# A minibinder against a Penicillium nucleotidyl transferase

A tyrosine on a helix near the end of the target chain marked this site, with leucines and a glycine along the same helix. The target was a Penicillium nucleotidyl transferase of the AbiEii/AbiGii toxin family, possibly a single domain of it. All structures and outcomes below are a model's predictions, plausible but not verified by experiment.

Target sequence: MNFLFFHCLYSTFVSPELRRQLVLVGGAASIAHGSAFYTEDVDVVAPSNVLQDICKGVMDSALNYSLEPDGKIAFDTSQKIRVRIDLIQTGDAIERIHATVPFFEGSVASMSDLLRPRAMSVVDLGSDGEVEDFRWLLSEVARAGQLLPGLDYQELKYMLDAGRPYLGGLNCLVLYYVLQAEDGRALGLAV

Starting binder: SREEYIIELKRFAAEAKREGNRRLYQSLQELIEALESDDEEASDLLLRIAARLVRAWRRRNRR

Predicted structure:
């Protein structure tokens, strides 16, 4: 994936002091961290004032950008590739973002913050691509010694439900480790 | 040490087998096989996982 769309987005519409508030999430963020995941659609989280600036700029005259009927923004690259950008308001995102990493002049969500919503999409959709991205994120979070603080009951349930039917036995143990679960029942490991 | 954890995991797996816990047995066997394979890339993570599992298992068995 070419991240020119992200650079163009904030360079065109967002003042320099606000650019760090644009946070890349979803599958494109996995790619930014080094995943082999594939997507043509991207998700960006920002505060409402930043989103309003972007939407106003697109509507007013921005070359190569258009607003689609579903509220997404389309960016037409010079390579005839159309990138669809979903703009998500901070606080409305399913992805609860606790940490970001600088990415060009903007930001990308941490891998541990990407893992939670991927677990939800694995449970809800179960596609091979989503399972592969979940597995990749899990391995990277575990290898980095990152843990998942602050999971509520529903998030924990999604993580376990994404693990049990789709991961092998060893990867379930990796999941247990990342979750800091002291109770093996949560991973189906009977005591 | 790595060898000590492998020994303890084998005892844990044998207990899981006796109790009929097939999922735990299979998961432990996969971990044991990975530790025995000398895969340097995953060795530190697998040892941390093994240590946590053995510690929890010992705590459960302590009377």
């Amino acid at each position: 994936m070419n991240f020119l769309f992200f650079h163009c987005l904030y360079s065109t519409f967002v003042s320099p002091e606000l650019r760090r508030q644009l946070v890349l999430v979803g599958g494109a963020a996995s790619i930014a961290h080094g995943s082999a995941f594939y997507t043509e659609d991207v998700d960006v989280v920002a505060p409402s004032n930043v989103l309003q600036d972007i939407c106003k700029g697109v509507m007013d005259s921005a070359l190569n950008y258009s607003l689609e009927p579903d509220g997404k923004i389309a960016f037409d690259t010079s390579q005839k590739i159309r990138v669809r950008i979903d703009l998500i308001q901070t606080g409305d995102a399913i992805e609860r973002i606790h940490a970001t990493v600088p990415f060009f002049e903007g930001s990308v969500a941490s891998m541990s913050d990407l893992l939670r919503p991927r677990a939800m999409s694995v449970v809800d959709l179960g596609s091979d691509g989503e399972v592969e991205d979940f597995r990749w994120l899990l391995s990277e979070v575990a290898r980095a010694g990152q843990l998942l603080p602050g999971l509520d009951y529903q998030e924990l349930k999604y993580m376990l439900d994404a693990g049990r039917p789709y991961l092998g036995g060893l990867n379930c143990l990796v999941l247990y480790y990342v979750l800091q679960a002291e109770d093996g029942r949560a991973l189906g490991l009977a005591v | 040490s790595r060898e000590e954890y492998i020994i303890e995991l084998k005892r844990f797996a044998a207990e899981a087998k006796r109790e009929g816990n097939r999922r735990l047995y299979q998961s432990l066997q996969e971990l044991i096989e990975a530790l025995e394979s000398d895969d340097e890339e995953a060795s530190d993570l697998l040892l941390r996982i093994a240590a946590r599992l053995v510690r929890a298992w010992r705590r459960r068995n302590r009377r």

The binder had 63 residues, so all higher numbers belong to the target. Initially, its second helix faced G169, L170 and L173, while its third lay along the tyrosine, Y177, and reached A142, V174 and Y176.

## The face of the target helix

The first step combined E30I and L45K. E30 had hydrogen-bonded to the backbone of G169 and L170, and L45 had rested against A142 and Y177. In short, predicted binding was far worse. The model could not place the variant reliably. Isoleucine cannot accept those hydrogen bonds and lysine put a charge on a nonpolar patch, so either may have been responsible.

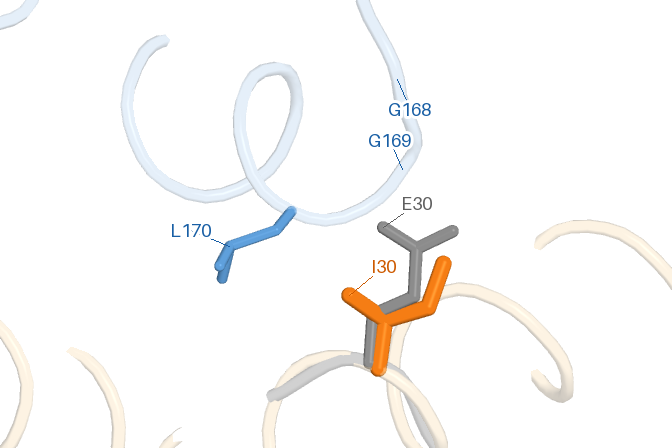
E30I, overlaid on the earlier pose near G168, G169 and L170, with the old side chain gray, the new one orange and target residues blue. Each close-up shows one of several predicted models, with close polar atoms joined by dashes; only those that persist from model to model count as bonds in the text.

L24I and L53F came next. L24 had grazed L189 and A190, while L53 had contacted L173 and Y176. Under this pair, computed binding was worse. I24 brushed L187 and G188, and F53 kept L173 but lost Y176, suggesting that the rigid ring fitted less well than leucine.

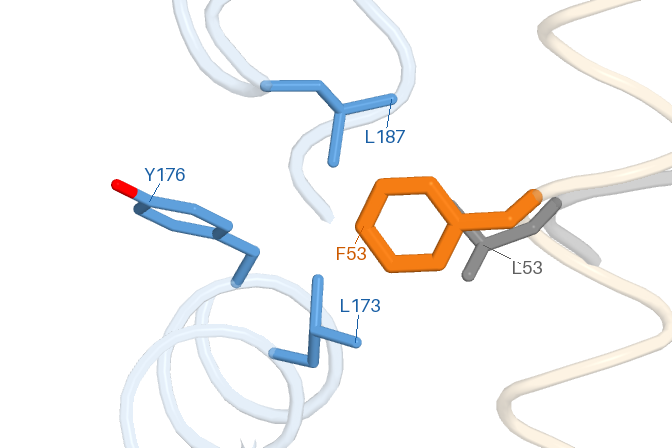
L53F beside L173, Y176 and L187.

S27A was paired with R60W. S27 had sat against G169 and L173, hydrogen-bonding to the G169 backbone, and R60 had only skimmed A190 and V191. With both made, binding was likely to be better, and they were carried forward. A27 kept the close contacts without the hydrogen bond, and W60 met G184. The binder's F12 and L24 settled against L187, and R23 bonded to the V191 backbone. Broader nonpolar contact may explain the gain, though neither substitution was isolated.

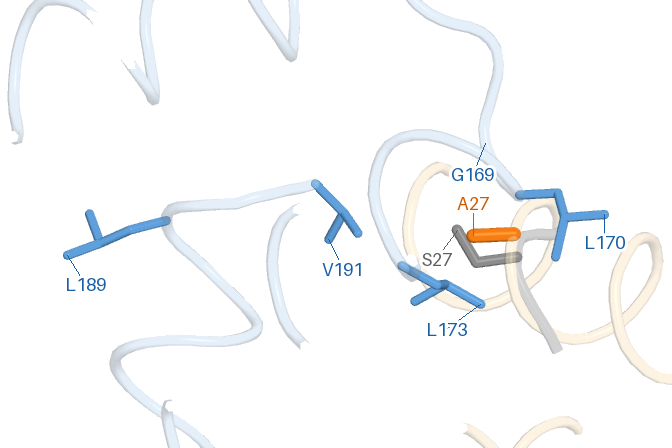
S27A among G169, L170, L173, L189 and V191.

L24Y and L31K replaced leucines that had touched L187 and V191, and L170 and L173, respectively. The prediction, in brief, was far worse binding. No dependable pose emerged. A charge against two target leucines was probably costly, and tyrosine may have been too large.

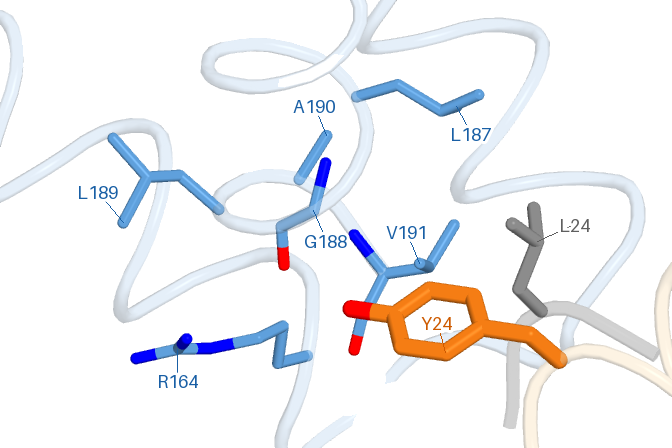
L24Y, overlaid on the earlier pose near L187, L189 and V191.

## The tyrosines and the target's tail

L45I and R48E altered two neighbors of Y177. L45 had also touched A142, and R48 had hydrogen-bonded to Y177 and the backbone of A142 and R143. Under these substitutions, modelled binding was much weaker. I45 kept the same partners, while E48 held Y177 but lost the backbone bonds. Glutamate cannot donate to backbone carbonyls as arginine does, which may have contributed.

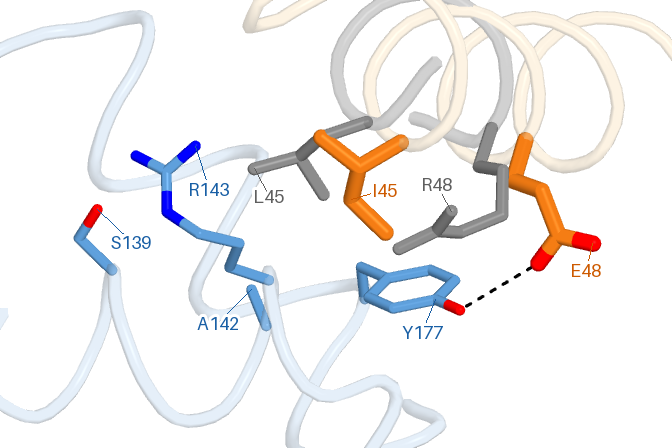
L45I and R48E beside A142, R143 and Y177.

The next step made L53D and W60R. L53 had nestled among L173, Y176 and L187, and W60 had covered G184. With these changes, binding was expected to be far poorer. The resulting pose was uncertain. Because the starting design had accommodated R60, a carboxylate in the hydrophobic pocket was the likelier cause.

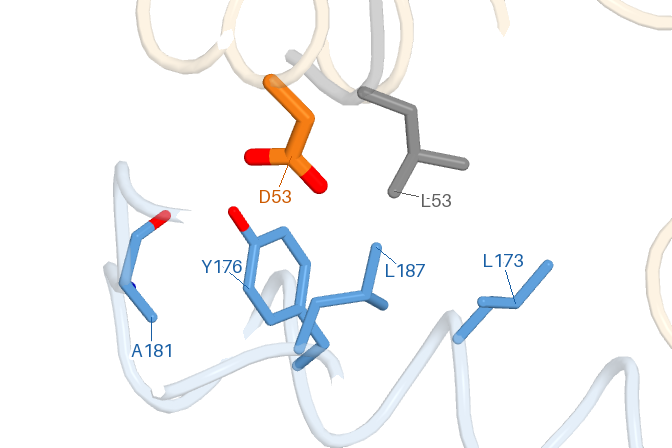
L53D, overlaid on the earlier pose near L173, Y176 and L187.

L24A and A27G shortened the side chains facing L187 and V191, and G169 and L173, respectively. The computed verdict was far worse. The binder shifted, with A24 meeting L189, G27 only brushing the target and F12 leaving L187. Lost nonpolar surface and glycine's low helix propensity were plausible reasons.

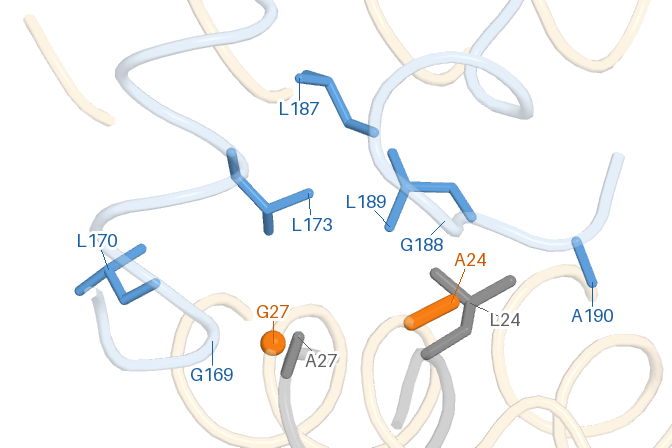
L24A and A27G near G169, L173, L187 and L189.

I49V and A56V followed. I49 had lain against V174 and Y177, and A56 against D183. Under this pair, predicted binding improved, and the variant became the best design so far. V49 added L173, and V56 contacted E182. A27 reached V191, and R52 gained Q180 and a salt bridge to E182, although R48 lost its R143 bond. The helix may have seated more snugly, but the credit could not be divided.

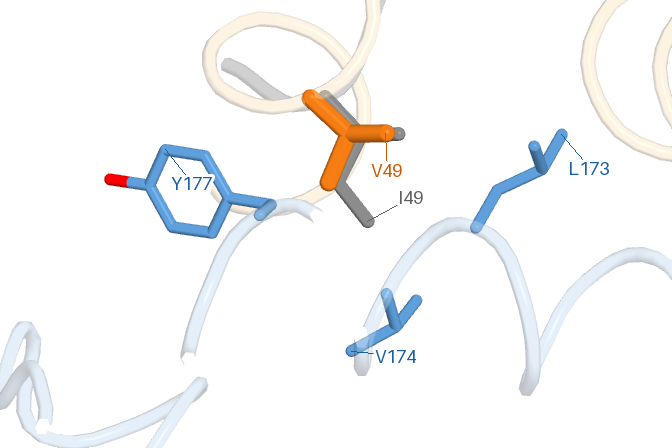
I49V against L173, V174 and Y177.

A27N was tested with L45W. A27 had fitted against G169, L173 and V191, and L45 against A142 and Y177. Once both were made, binding was likely to be much poorer. N27 lost V191, as did the binder's L24, and W45 exchanged Y177 for R143 and V174. Added bulk at either position could have pushed the surfaces apart.

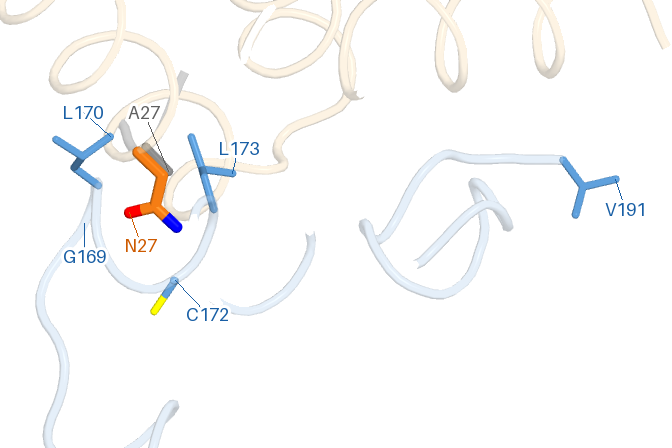
A27N near G169, L173 and V191.

F12Q and L53F changed two residues that had shared L187, with L53 also touching L173 and Y176. Summed up, the predicted effect was a large loss. Q12 made no lasting contact, F53 retained only L173, and the second helix lost its hold on V191. The steeper decline than in the earlier L53F step suggested that F12 mattered, although the backgrounds differed.

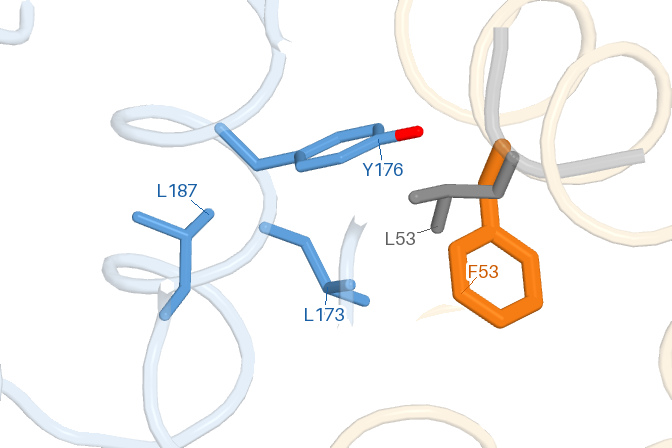
L53F near L173, Y176 and L187.

## The center and rim of the site

R23F was combined with L47K. R23 had touched V191 while lying near the like-charged R164, and L47 had had no consistent target partner. Under these substitutions, computed binding was worse. F23 contacted R164, G169 and C172, and K47 stayed off the target. F12 and L53 lost L187 and A27 lost V191, which may have outweighed any relief of charge repulsion.

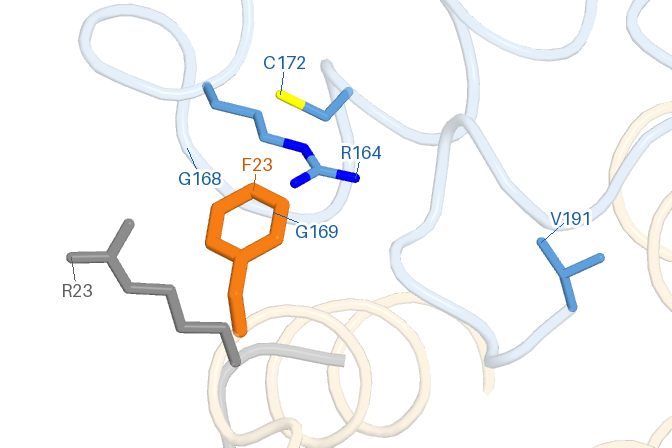
R23F beside R164, G169 and C172.

L31Y and E41D came next. L31 had leaned on L170 and L173, whereas E41 had lain outside the interface. With this pair, binding was likely to be far poorer. The model found no convincing placement. As E41D was conservative, the larger, more polar tyrosine was the stronger suspect.

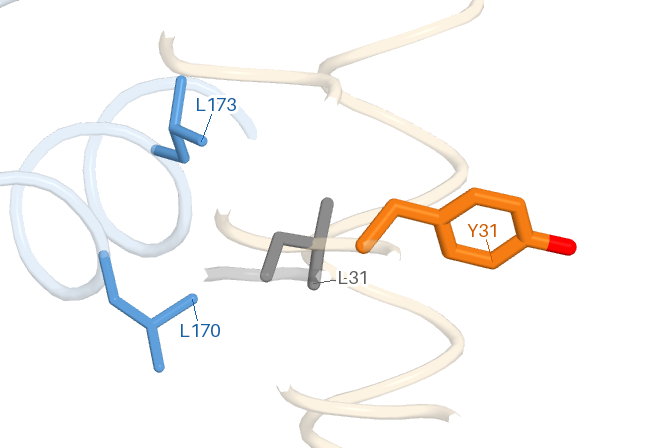
L31Y, overlaid on the earlier pose beside L170 and L173.

L24M was paired with R52H. L24 had contacted L187 and V191. R52 had touched Y177 and Q180, bonded to the backbone of Y177 and A181, and formed the E182 salt bridge. In a word, the prediction was neutral, and the pair was not adopted. M24 added L173, while H52 added Y176 and kept the A181 bond but lost the Y177 bond and the salt bridge. Gains and losses may have cancelled.

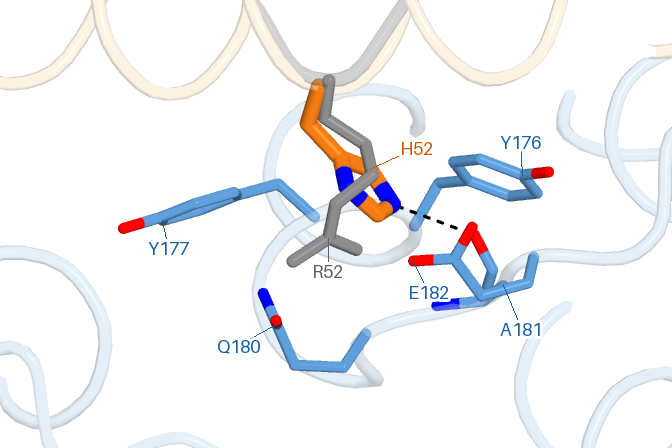
R52H among Y176, Y177, Q180, A181 and E182.

L28Q and E30M followed. L28 had lightly touched L173, and E30 had bonded to the L170 backbone. Under these changes, modelled binding fell sharply. As with E30I, the pose was unreliable, consistent with a need for an acceptor at the start of the target helix. Glutamine might also have disturbed the binder's core.

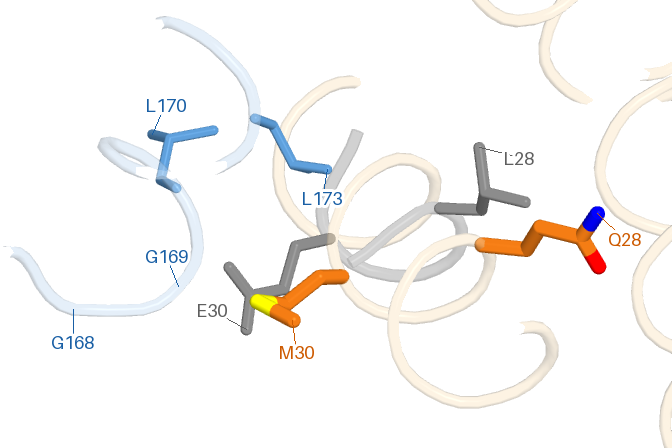
L28Q and E30M near G169, L170 and L173.

R23I and R48L removed the arginine beside V191 and R164 and the one hydrogen-bonded to Y177. With both replaced, binding was expected to be much poorer. I23 had no stable partner, L48 touched Y177 without a hydrogen bond, and the binder's L45 lost Y177. Arginine's reach and polar tip probably suited these edge positions better.

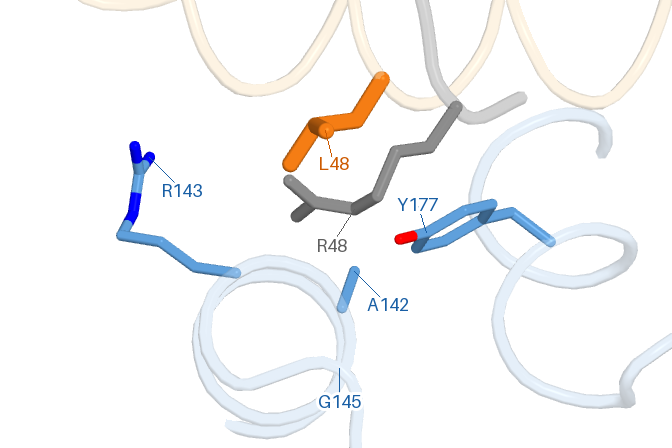
R48L near A142, R143 and Y177.

A27N returned with L45Y, replacing the alanine against G169, L173 and V191 and the leucine against A142 and Y177. In short, predicted binding was far worse. N27 again missed V191, and Y45, like W45, traded Y177 for R143 and V174. Crowding was plausible, but the two effects could not be separated.

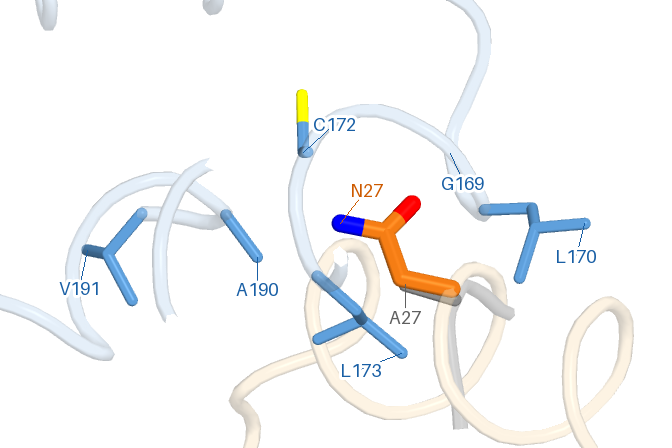
A27N beside G169, L170, L173 and V191.

A27T and L53M altered the residues on either side of L173, where A27 had also met G169 and V191, and L53 had met Y176 and L187. Under this pair, computed binding was far weaker. Both new residues kept all those partners, so the contacts did not explain the result.

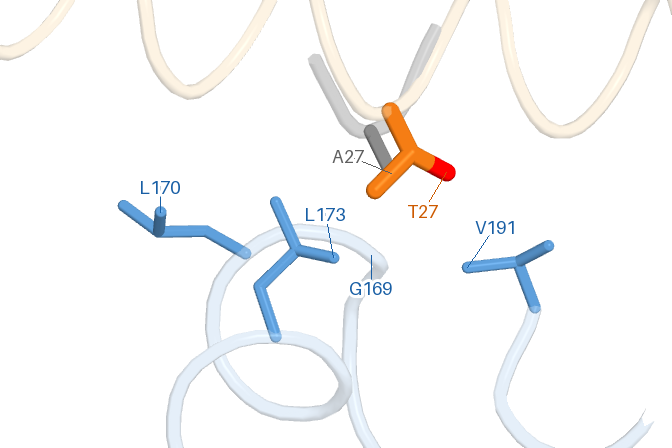
A27T among G169, L170, L173 and V191.

R23P was made with L28I. R23 had rested on V191 near R164, and L28 had skimmed L173. With these substitutions, binding was likely to be far poorer. I28 still skimmed L173, but P23 had no steady partner, and F12, A27 and L53 lost L187, V191 and Y176, respectively. Proline may have distorted the second helix.

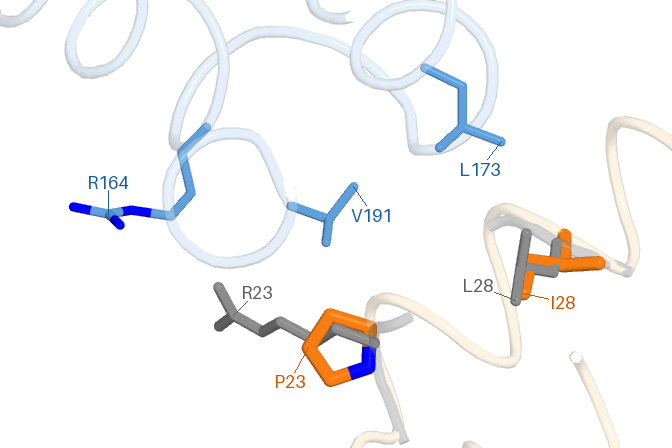
R23P and L28I near R164, L173 and V191.

## The complete interface

The best design overall carried S27A, I49V, A56V and R60W. It was predicted to bind far better than the starting design, with a confidently modelled interface.

Final binder: SREEYIIELKRFAAEAKREGNRRLYQALQELIEALESDDEEASDLLLRVAARLVRVWRRWNRR

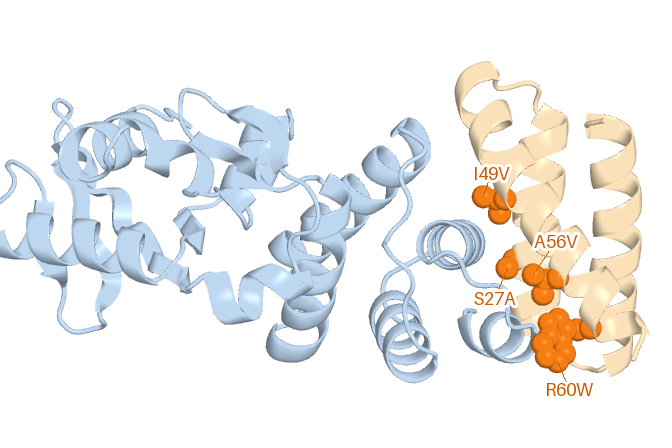
The final complex, with the target pale blue, the binder pale orange and side chains that differ from the start as orange spheres.

Because substitutions came in pairs, preferences at single positions remained inferences. The predictions favored a closely fitted nonpolar center: alanine at 27 against G169, leucines at 31 and 53 around L173, and leucine at 45 and valine at 49 beside Y177. F12, leucine or perhaps methionine at 24, V56 and W60 extended this surface over the target's tail.

At the rim, the predictions favored an acceptor at 30 for the L170 backbone and arginines at 23 and 48. R52, R55 and R59 engaged E182, although histidine at 52 appeared tolerable alongside M24. They disfavored charged or aromatic residues at 31, 45 and 53, glycine, asparagine or threonine at 27, nonpolar replacements for E30, and proline within the second helix.